# Fitting a helical minibinder to the loops of a thioesterase

How does a pair of helices grip a surface made mostly of loops? Our site, on a thioesterase domain-containing protein from Alphaproteobacteria, is rich in proline and glycine. Proline offers a small nonpolar ring and glycine has no side chain, so much of the available polar chemistry lies in the backbone.

Target sequence: MSDAVPEGYSYAPSPSAFPNHVGRIFHKTVELPGGEAEKWIALYVEDHHVNSWGMAHGGLIAFLAEVATSSAAWDPSGPPVVTISLTTQFLRAPKLGQLLEMRSQATRRTRSLVFVDAQAFADGELQFTATAVNKVIGG

Starting binder, 75 residues: GLEERLRRLRRAFEEVKRAYRAAVQRYLRHVAEHDDDDEEAREVRRALLALMRYYYERLQAIGRKIFELEQALAQ

This is the structural model for those sequences.
Amino acid sequence: MSDAVPEGYSYAPSPSAFPNHVGRIFHKTVELPGGEAEKWIALYVEDHHVNSWGMAHGGLIAFLAEVATSSAAWDPSGPPVVTISLTTQFLRAPKLGQLLEMRSQATRRTRSLVFVDAQAFADGELQFTATAVNKVIGG
Amino acid sequence: GLEERLRRLRRAFEEVKRAYRAAVQRYLRHVAEHDDDDEEAREVRRALLALMRYYYERLQAIGRKIFELEQALAQ
Repeated sequence: MSDAVPEGYSYAPSPSAFPNHVGRIFHKTVELPGGEAEKWIALYVEDHHVNSWGMAHGGLIAFLAEVATSSAAWDPSGPPVVTISLTTQFLRAPKLGQLLEMRSQATRRTRSLVFVDAQAFADGELQFTATAVNKVIGG
Repeated sequence: GLEERLRRLRRAFEEVKRAYRAAVQRYLRHVAEHDDDDEEAREVRRALLALMRYYYERLQAIGRKIFELEQALAQ
């Protein structure tokens, strides 16, 4: 079992049980001058994530896209958000043994909505892209 | 030992998780029942957000300690 935290990332269990059942999801924040921070998540692709061909299930990819985009949309000091739209494009299937890294960034915030873009990489290659709209509860 | 300390941390994590969920539910009920055009309602909303942040930060801290101890036990 690789428990190595990827360089620059940190780990803490989620307050939600479902992400914890999926695996260890590491987090990194890259602050940018004058703009929205980049939020990164990472996960090692393990045996329970893949089909019999060693390729990650599309459901895992959609779940990770939701986690990544939510991490960019939500600030712990602010109101809760909920995902109301999530679109993914599956370009390549991540494979057993790869470190899957996903960056996400809010592209627009209104009082009640956050728009988020995300891209995921394994071995430097783009695996999938996502866009999301989150609703701010109480915004 | 490390195992007993880990058990205590896991119990604490579950307790704080329940408190966090309760705080979130209080916020959601408050937002559903009150418009934000009432200053008293806005003050309660801000207090509930602060409470949610407090429990969230505690979960992060406890979770990191749990992970550290799990790593130590795996050696």

Every structure and binding outcome here is computed, and none comes from an experiment. Each variant makes substitutions in the binder and is compared with the running best, initially the starting design. That reference changes only where stated.

1. Would Val31 to Thr and Leu49 to Phe change binding? Prediction: yes, it becomes much weaker. Val31 originally rests against target Gly138, and Leu49 against target Pro79. The variant has no reliable pose, so added polarity and added bulk both remain suspects.

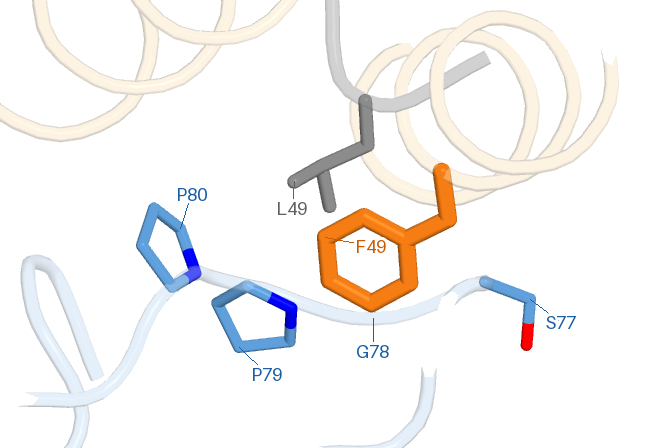
Leu49 to Phe near target Ser77 to Pro80, with the old side chain gray, the new one orange and target residues blue. These views use one predicted model apiece and draw its polar contacts as dashes; the description keeps to bonds found in a majority of the models.

2. True or false: Lys17 to Met and Leu49 to Ile would cost binding. Prediction: false; binding is retained. Met17 covers target Pro15 as lysine did, suggesting that the charge is dispensable. Ile49 keeps target Pro79 and also reaches Gly78.

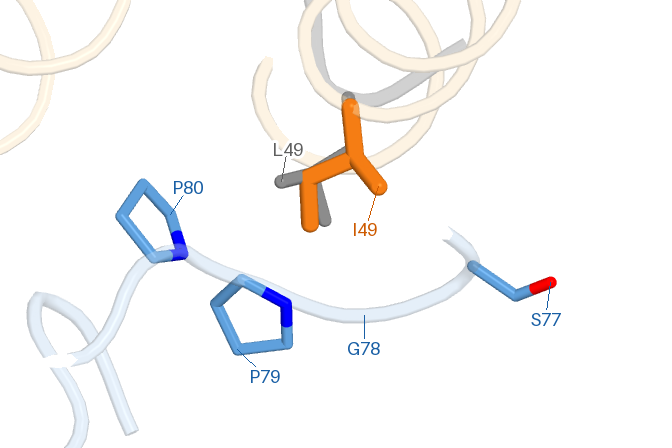
Leu49 to Ile beside target Gly78 and Pro79.

3. What is the impact of Leu49 to Lys and Gln60 to Pro? Prediction: binding strength decreases. Lys49 keeps target Pro79, adds Gly78 and hydrogen-bonds to the Gly139 backbone, but binder Phe67 loses target Val5. Proline at the marginal position 60 may distort the second helix, outweighing the new contacts.

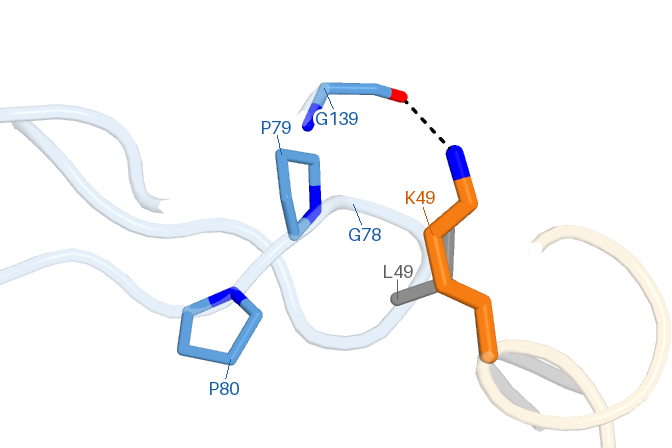
Leu49 to Lys with target Gly78, Pro79 and Gly139.

4. Do Gln60 to Met and Gly63 to Phe improve binding? Prediction: no, they make it worse. Both positions previously just grazed the target. Met60 now meets target Pro15 and Phe63 covers Pro13 through Pro15, while binder Phe13 loses target Pro13. The new ring may displace an existing contact.

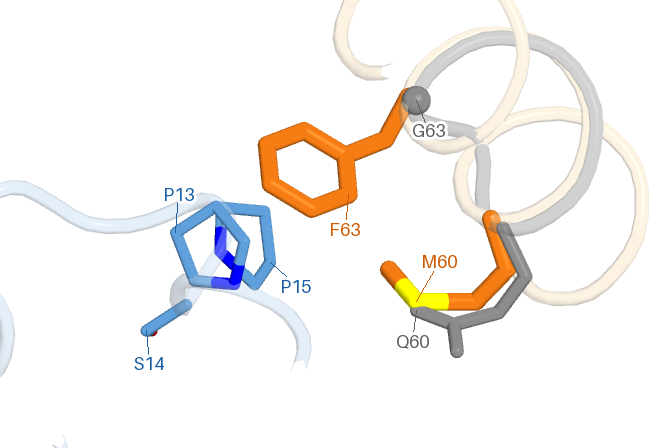
Gly63 to Phe and Gln60 to Met at target Pro13 to Pro15, with the old binder overlaid on the new pose.

5. If the running best acquires Arg45 to Met, Gly63 to Ile and Arg64 to Phe, which way does binding move? Prediction: sharply downward. Arg45 had hydrogen-bonded to the target's Gly138 backbone, while positions 63 and 64 skimmed target Ala12 and Pro13. Crowding there is possible, but no dependable pose emerges to check.

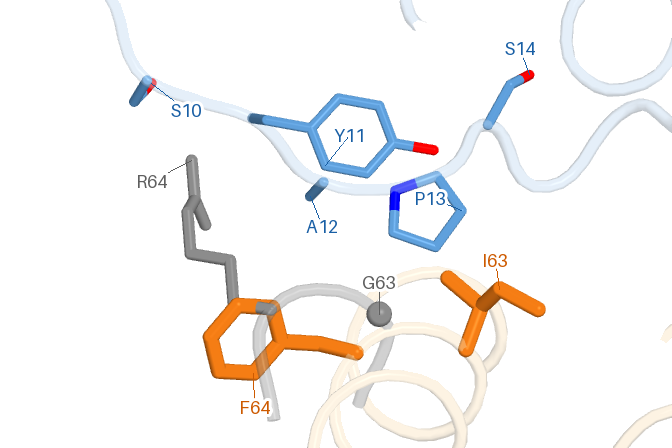
Arg64 to Phe and Gly63 to Ile near target Ser10 to Ser14.

6. Statement: Tyr27 to His and Arg53 to Lys would impair recognition. True? Prediction: true, recognition suffers. Lys53 preserves the contact with target Ser77. The shorter His27 keeps target Pro80 and touches Gly138, but loses tyrosine's packing and backbone hydrogen bond at Ile137. Binder Arg45 also loses its hydrogen bond, so weaker anchoring is a plausible cause.

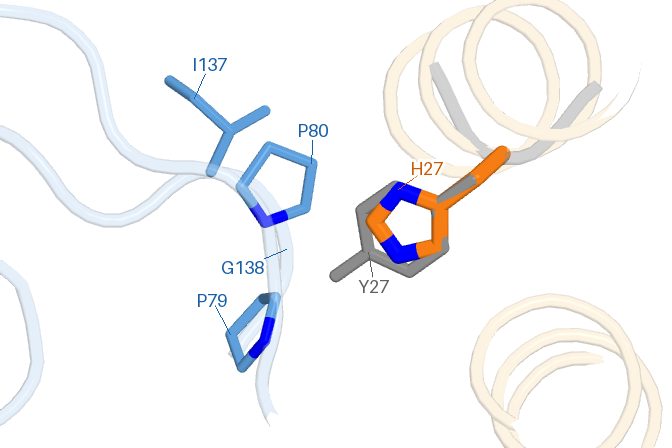
Tyr27 to His among target Pro80, Ile137 and Gly138.

7. Would Lys17 to Arg and Arg45 to Tyr leave the binder binding any differently? Prediction: essentially no. Arg17 still lies against target Pro15. Tyr45 maintains the hydrogen bond to the target's Gly138 backbone and adds packing there, so arginine's charge appears unnecessary.

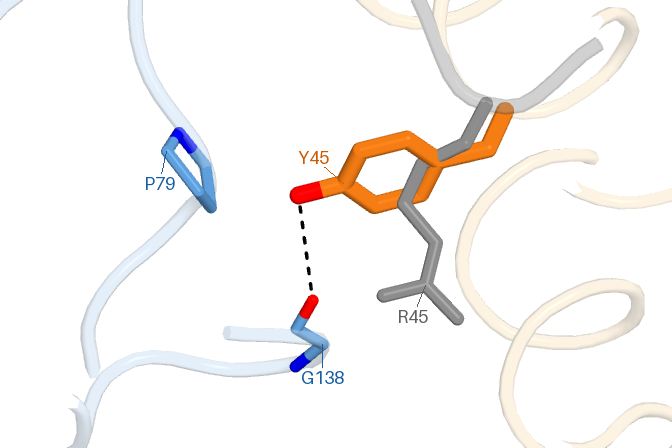
Arg45 to Tyr near target Pro79 and Gly138.

8. True or false: Arg53 to Tyr, Tyr56 to Phe and Gln71 to Met would cost binding. Prediction: true, and heavily. Arg53 had touched target Ser77, Tyr56 had spanned target Pro15, Trp74 and Pro76, and Gln71 was peripheral. The variant's placement is too uncertain to single out a cause.

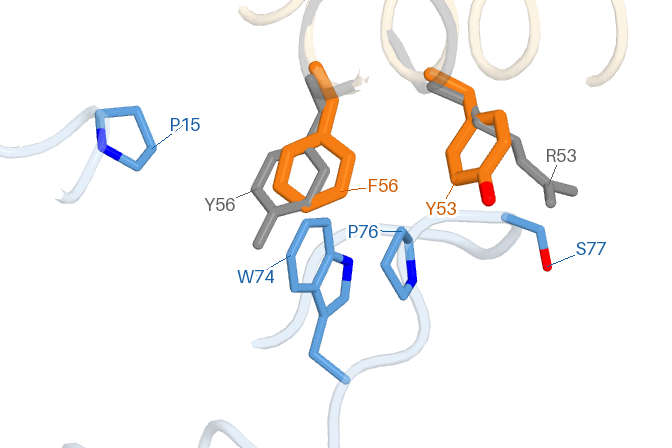
Tyr56 to Phe and Arg53 to Tyr near target Pro15, Trp74, Pro76 and Ser77, with the variant overlaid on the earlier pose.

9. How do Arg21 to Tyr and Tyr27 to Ser affect binding strength? Prediction: it decreases. Tyr21 turns a glancing contact into a hydrogen bond with the target's Pro15 backbone. Little Ser27, however, gives up target Pro80 and Ile137, which probably costs more than that bond returns.

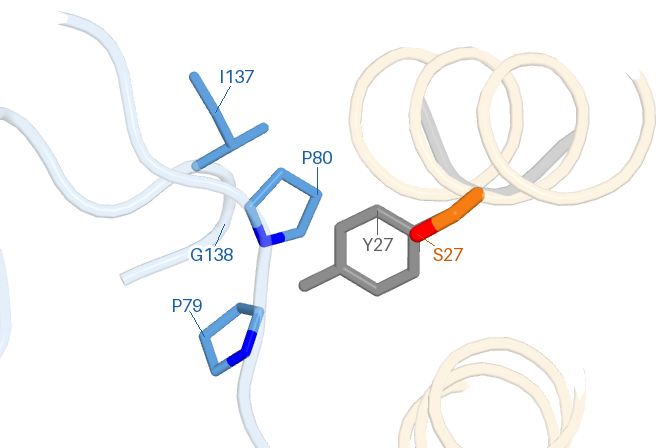
Tyr27 to Ser facing target Pro80 and Ile137.

10. Do Phe13 to Val, Arg53 to Asp and Gly63 to Trp improve binding? Prediction: no, it gets far worse. The substitutions remove a ring from target Pro13, reverse a charge beside target Ser77 and replace glycine with the largest side chain. Any could matter, and no credible pose distinguishes them.

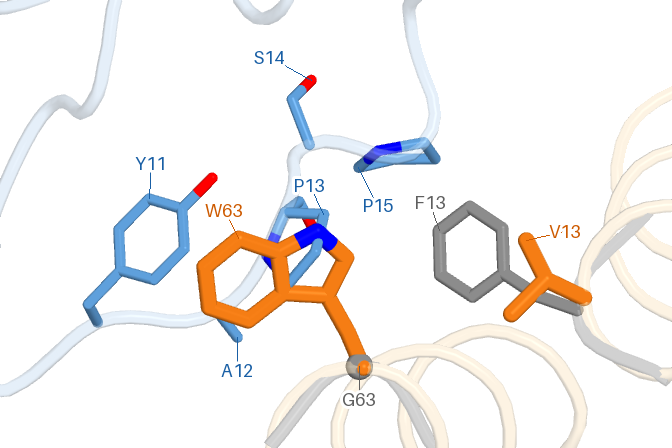
Gly63 to Trp and Phe13 to Val near target Tyr11 to Pro15, with the variant overlaid on the earlier pose.

11. With Tyr20 to Ala and Leu59 to Lys, which way would binding move? Prediction: steeply downward. Both original residues, one from each helix, press against target Pro15. Shrinking one and charging the other plausibly dismantles a nonpolar cradle, though the model finds no settled pose.

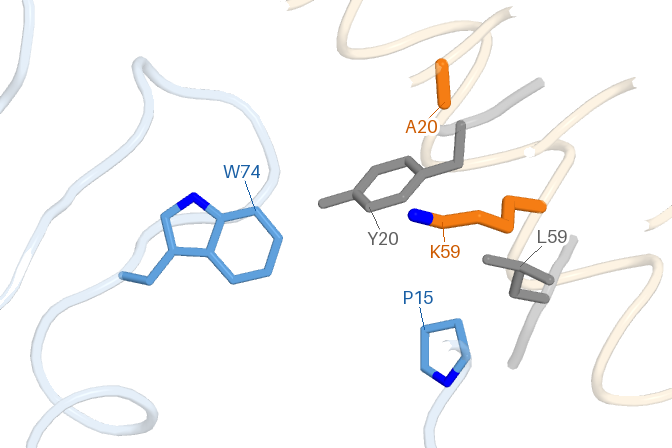
Leu59 to Lys and Tyr20 to Ala near target Pro15 and Trp74.

12. Statement: Tyr27 to Phe and Glu70 to Met would impair recognition. True? Prediction: true. Phe27 sits on target Pro79 and Pro80 but loses Ile137, having no hydroxyl for the backbone hydrogen bond. That seems more consequential than position 70 losing its faint contact with target Arg24.

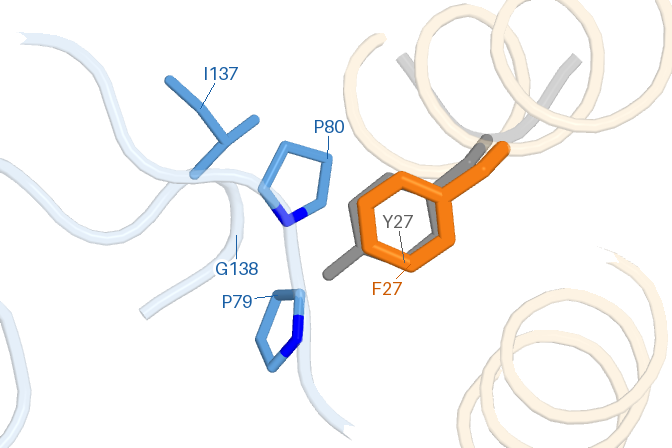
Tyr27 to Phe beside target Pro79, Pro80 and Ile137.

13. Would Lys17 to Leu and Met52 to Asp change binding? Prediction: yes, it weakens. Leu17 retains target Pro15, but Asp52 abandons methionine's contact with target Pro80, and binder Phe13 slips off target Pro13. A short, charged side chain probably suits position 52 poorly.

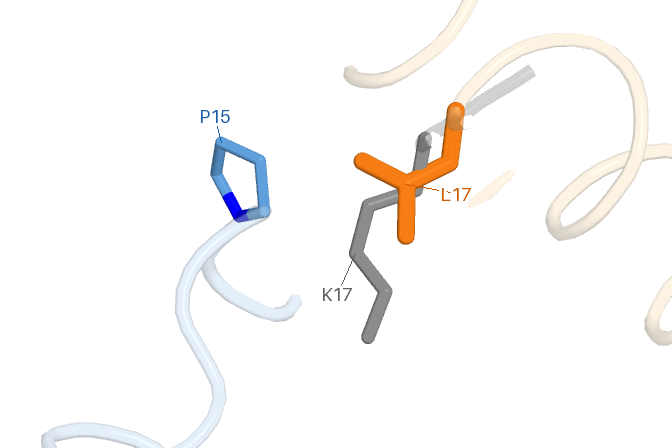
Lys17 to Leu against target Pro15.

14. True or false: Arg21 to His and Met52 to Gln would cost binding. Prediction: false; the binder gains. His21 hydrogen-bonds to the target's Pro15 backbone, where arginine hardly reached. Gln52 trades packing on target Pro80 for hydrogen bonds to the Pro76 and Gly78 backbone. Both can donate to exposed carbonyls, so either may contribute. This becomes the running best.

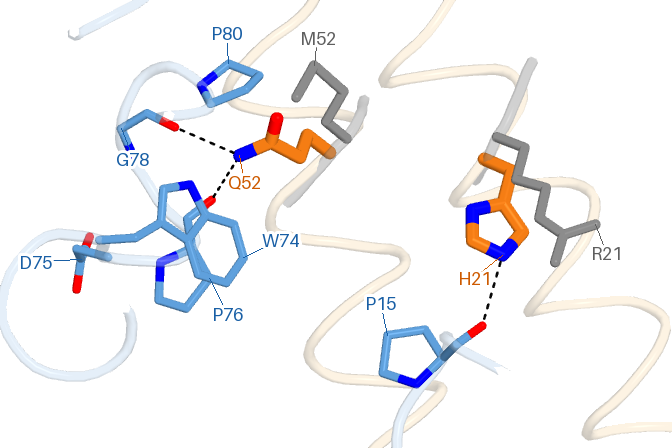
Met52 to Gln and Arg21 to His with target Pro15, Pro76, Gly78 and Pro80.

15. What is the impact of Tyr27 to Phe and Gln52 to Glu? Prediction: binding strength drops greatly. Phe27 still touches target Pro80 and Ile137, but the hydrogen bonds from both positions vanish, as does binder Asp36's salt bridge to target Arg111. The shapes barely change, which points to the missing hydroxyl and amide donors.

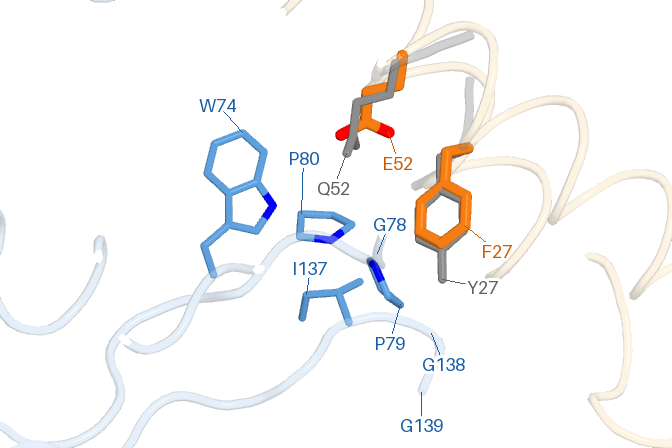
Tyr27 to Phe and Gln52 to Glu near target Gly78, Pro80 and Ile137.

16. Do His30 to Val and Arg45 to Met improve binding? Prediction: yes. Met45 packs against target Gly138, while binder Arg42 takes over hydrogen bonding to that backbone, although the Asp36 salt bridge is lost. Position 30 has no stable target contact either way, so any effect there is probably indirect. Both substitutions join the running best.

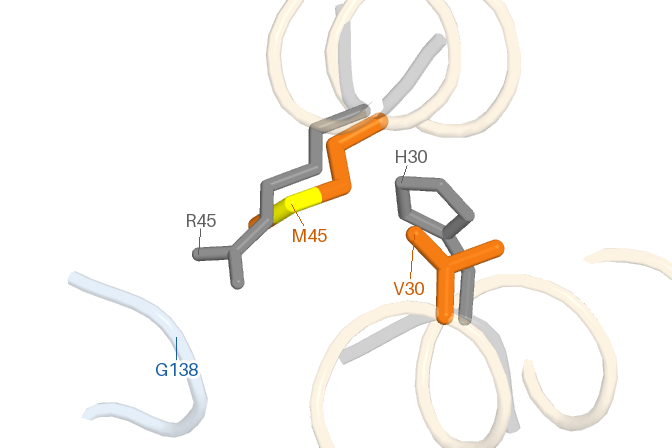
Arg45 to Met and His30 to Val, with target Gly138.

17. If the running best acquires Phe13 to Trp, Gln60 to Met and Arg64 to Glu, where does binding go? Prediction: upward. Trp13 extends coverage from target Pro13 to Ser14 and Pro15, and binder His21 now packs against Pro15 too. Met60 and Glu64 only brush the loop. The broader ring is a likely contributor, though never tested alone, and all three carry forward.

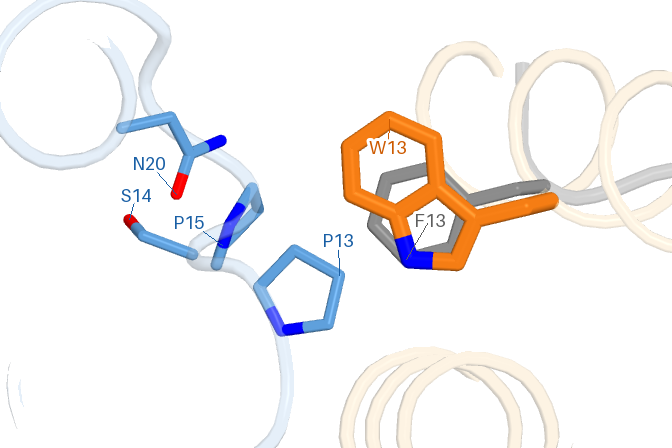
Phe13 to Trp beside target Pro13, Ser14 and Pro15.

18. Statement: Tyr56 to Phe and Met60 to Leu would impair recognition. True? Prediction: not true; recognition stays steady. Phe56 preserves the contacts with target Pro15, Trp74 and Pro76, suggesting that the ring matters more than the hydroxyl here. Leu60 remains peripheral, and the running best stands.

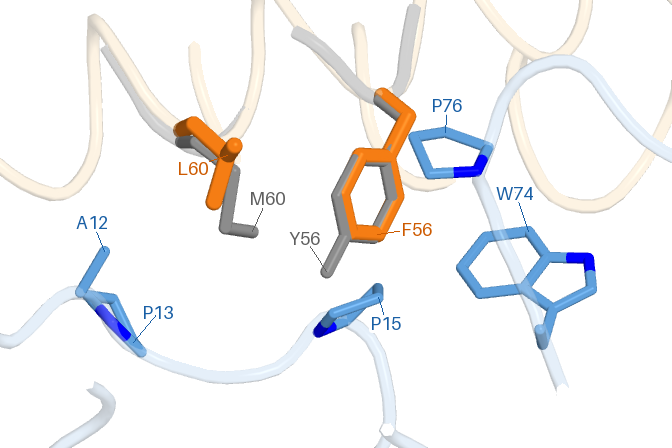
Tyr56 to Phe and Met60 to Leu near target Ala12, Pro15, Trp74 and Pro76.

The best design overall is variant 17, which includes the substitutions from variants 14 and 16. It has a confidently modelled interface and is predicted to bind far better than the start.

Final binder: GLEERLRRLRRAWEEVKRAYHAAVQRYLRVVAEHDDDDEEAREVMRALLALQRYYYERLMAIGEKIFELEQALAQ

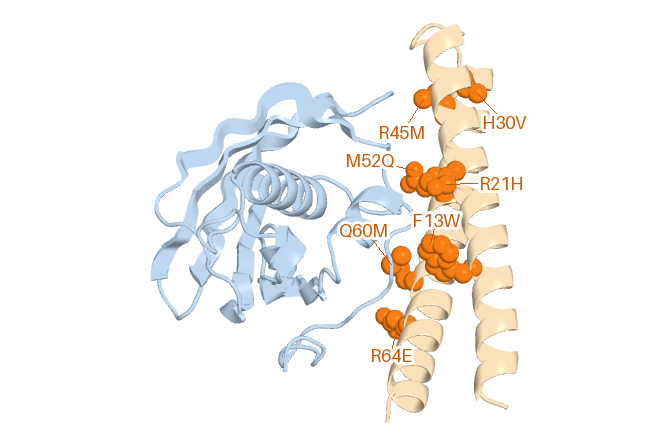
The final complex, with the target pale blue, the binder pale orange and side chains that differ from the start as orange spheres.

So what does this target want? The predictions favor surrounding its prolines with rings and nonpolar chains. Binder Trp13, Tyr20, His21, Leu59 and an aromatic at 56 enclose target Pro15, while position 17 accepts several long side chains. Leucine or isoleucine at 49 covers target Pro79, Met45 and Val31 meet target Gly138, and Phe67 rests on target Val5, Tyr11 and Arg24.

They also favor donors that reach the target's backbone: binder His21 to Pro15, Tyr27 to Ile137, Gln52 to Pro76 and Gly78, and Arg42 to Gly138, despite that arginine's proximity to the like-charged target Arg111.

The predictions argue against replacing binder Tyr27, putting an acid at 52, adding bulk at 63, placing proline at 60, or stripping the packing from 20 and 59. These substitutions always came with others, so each warning is an inference.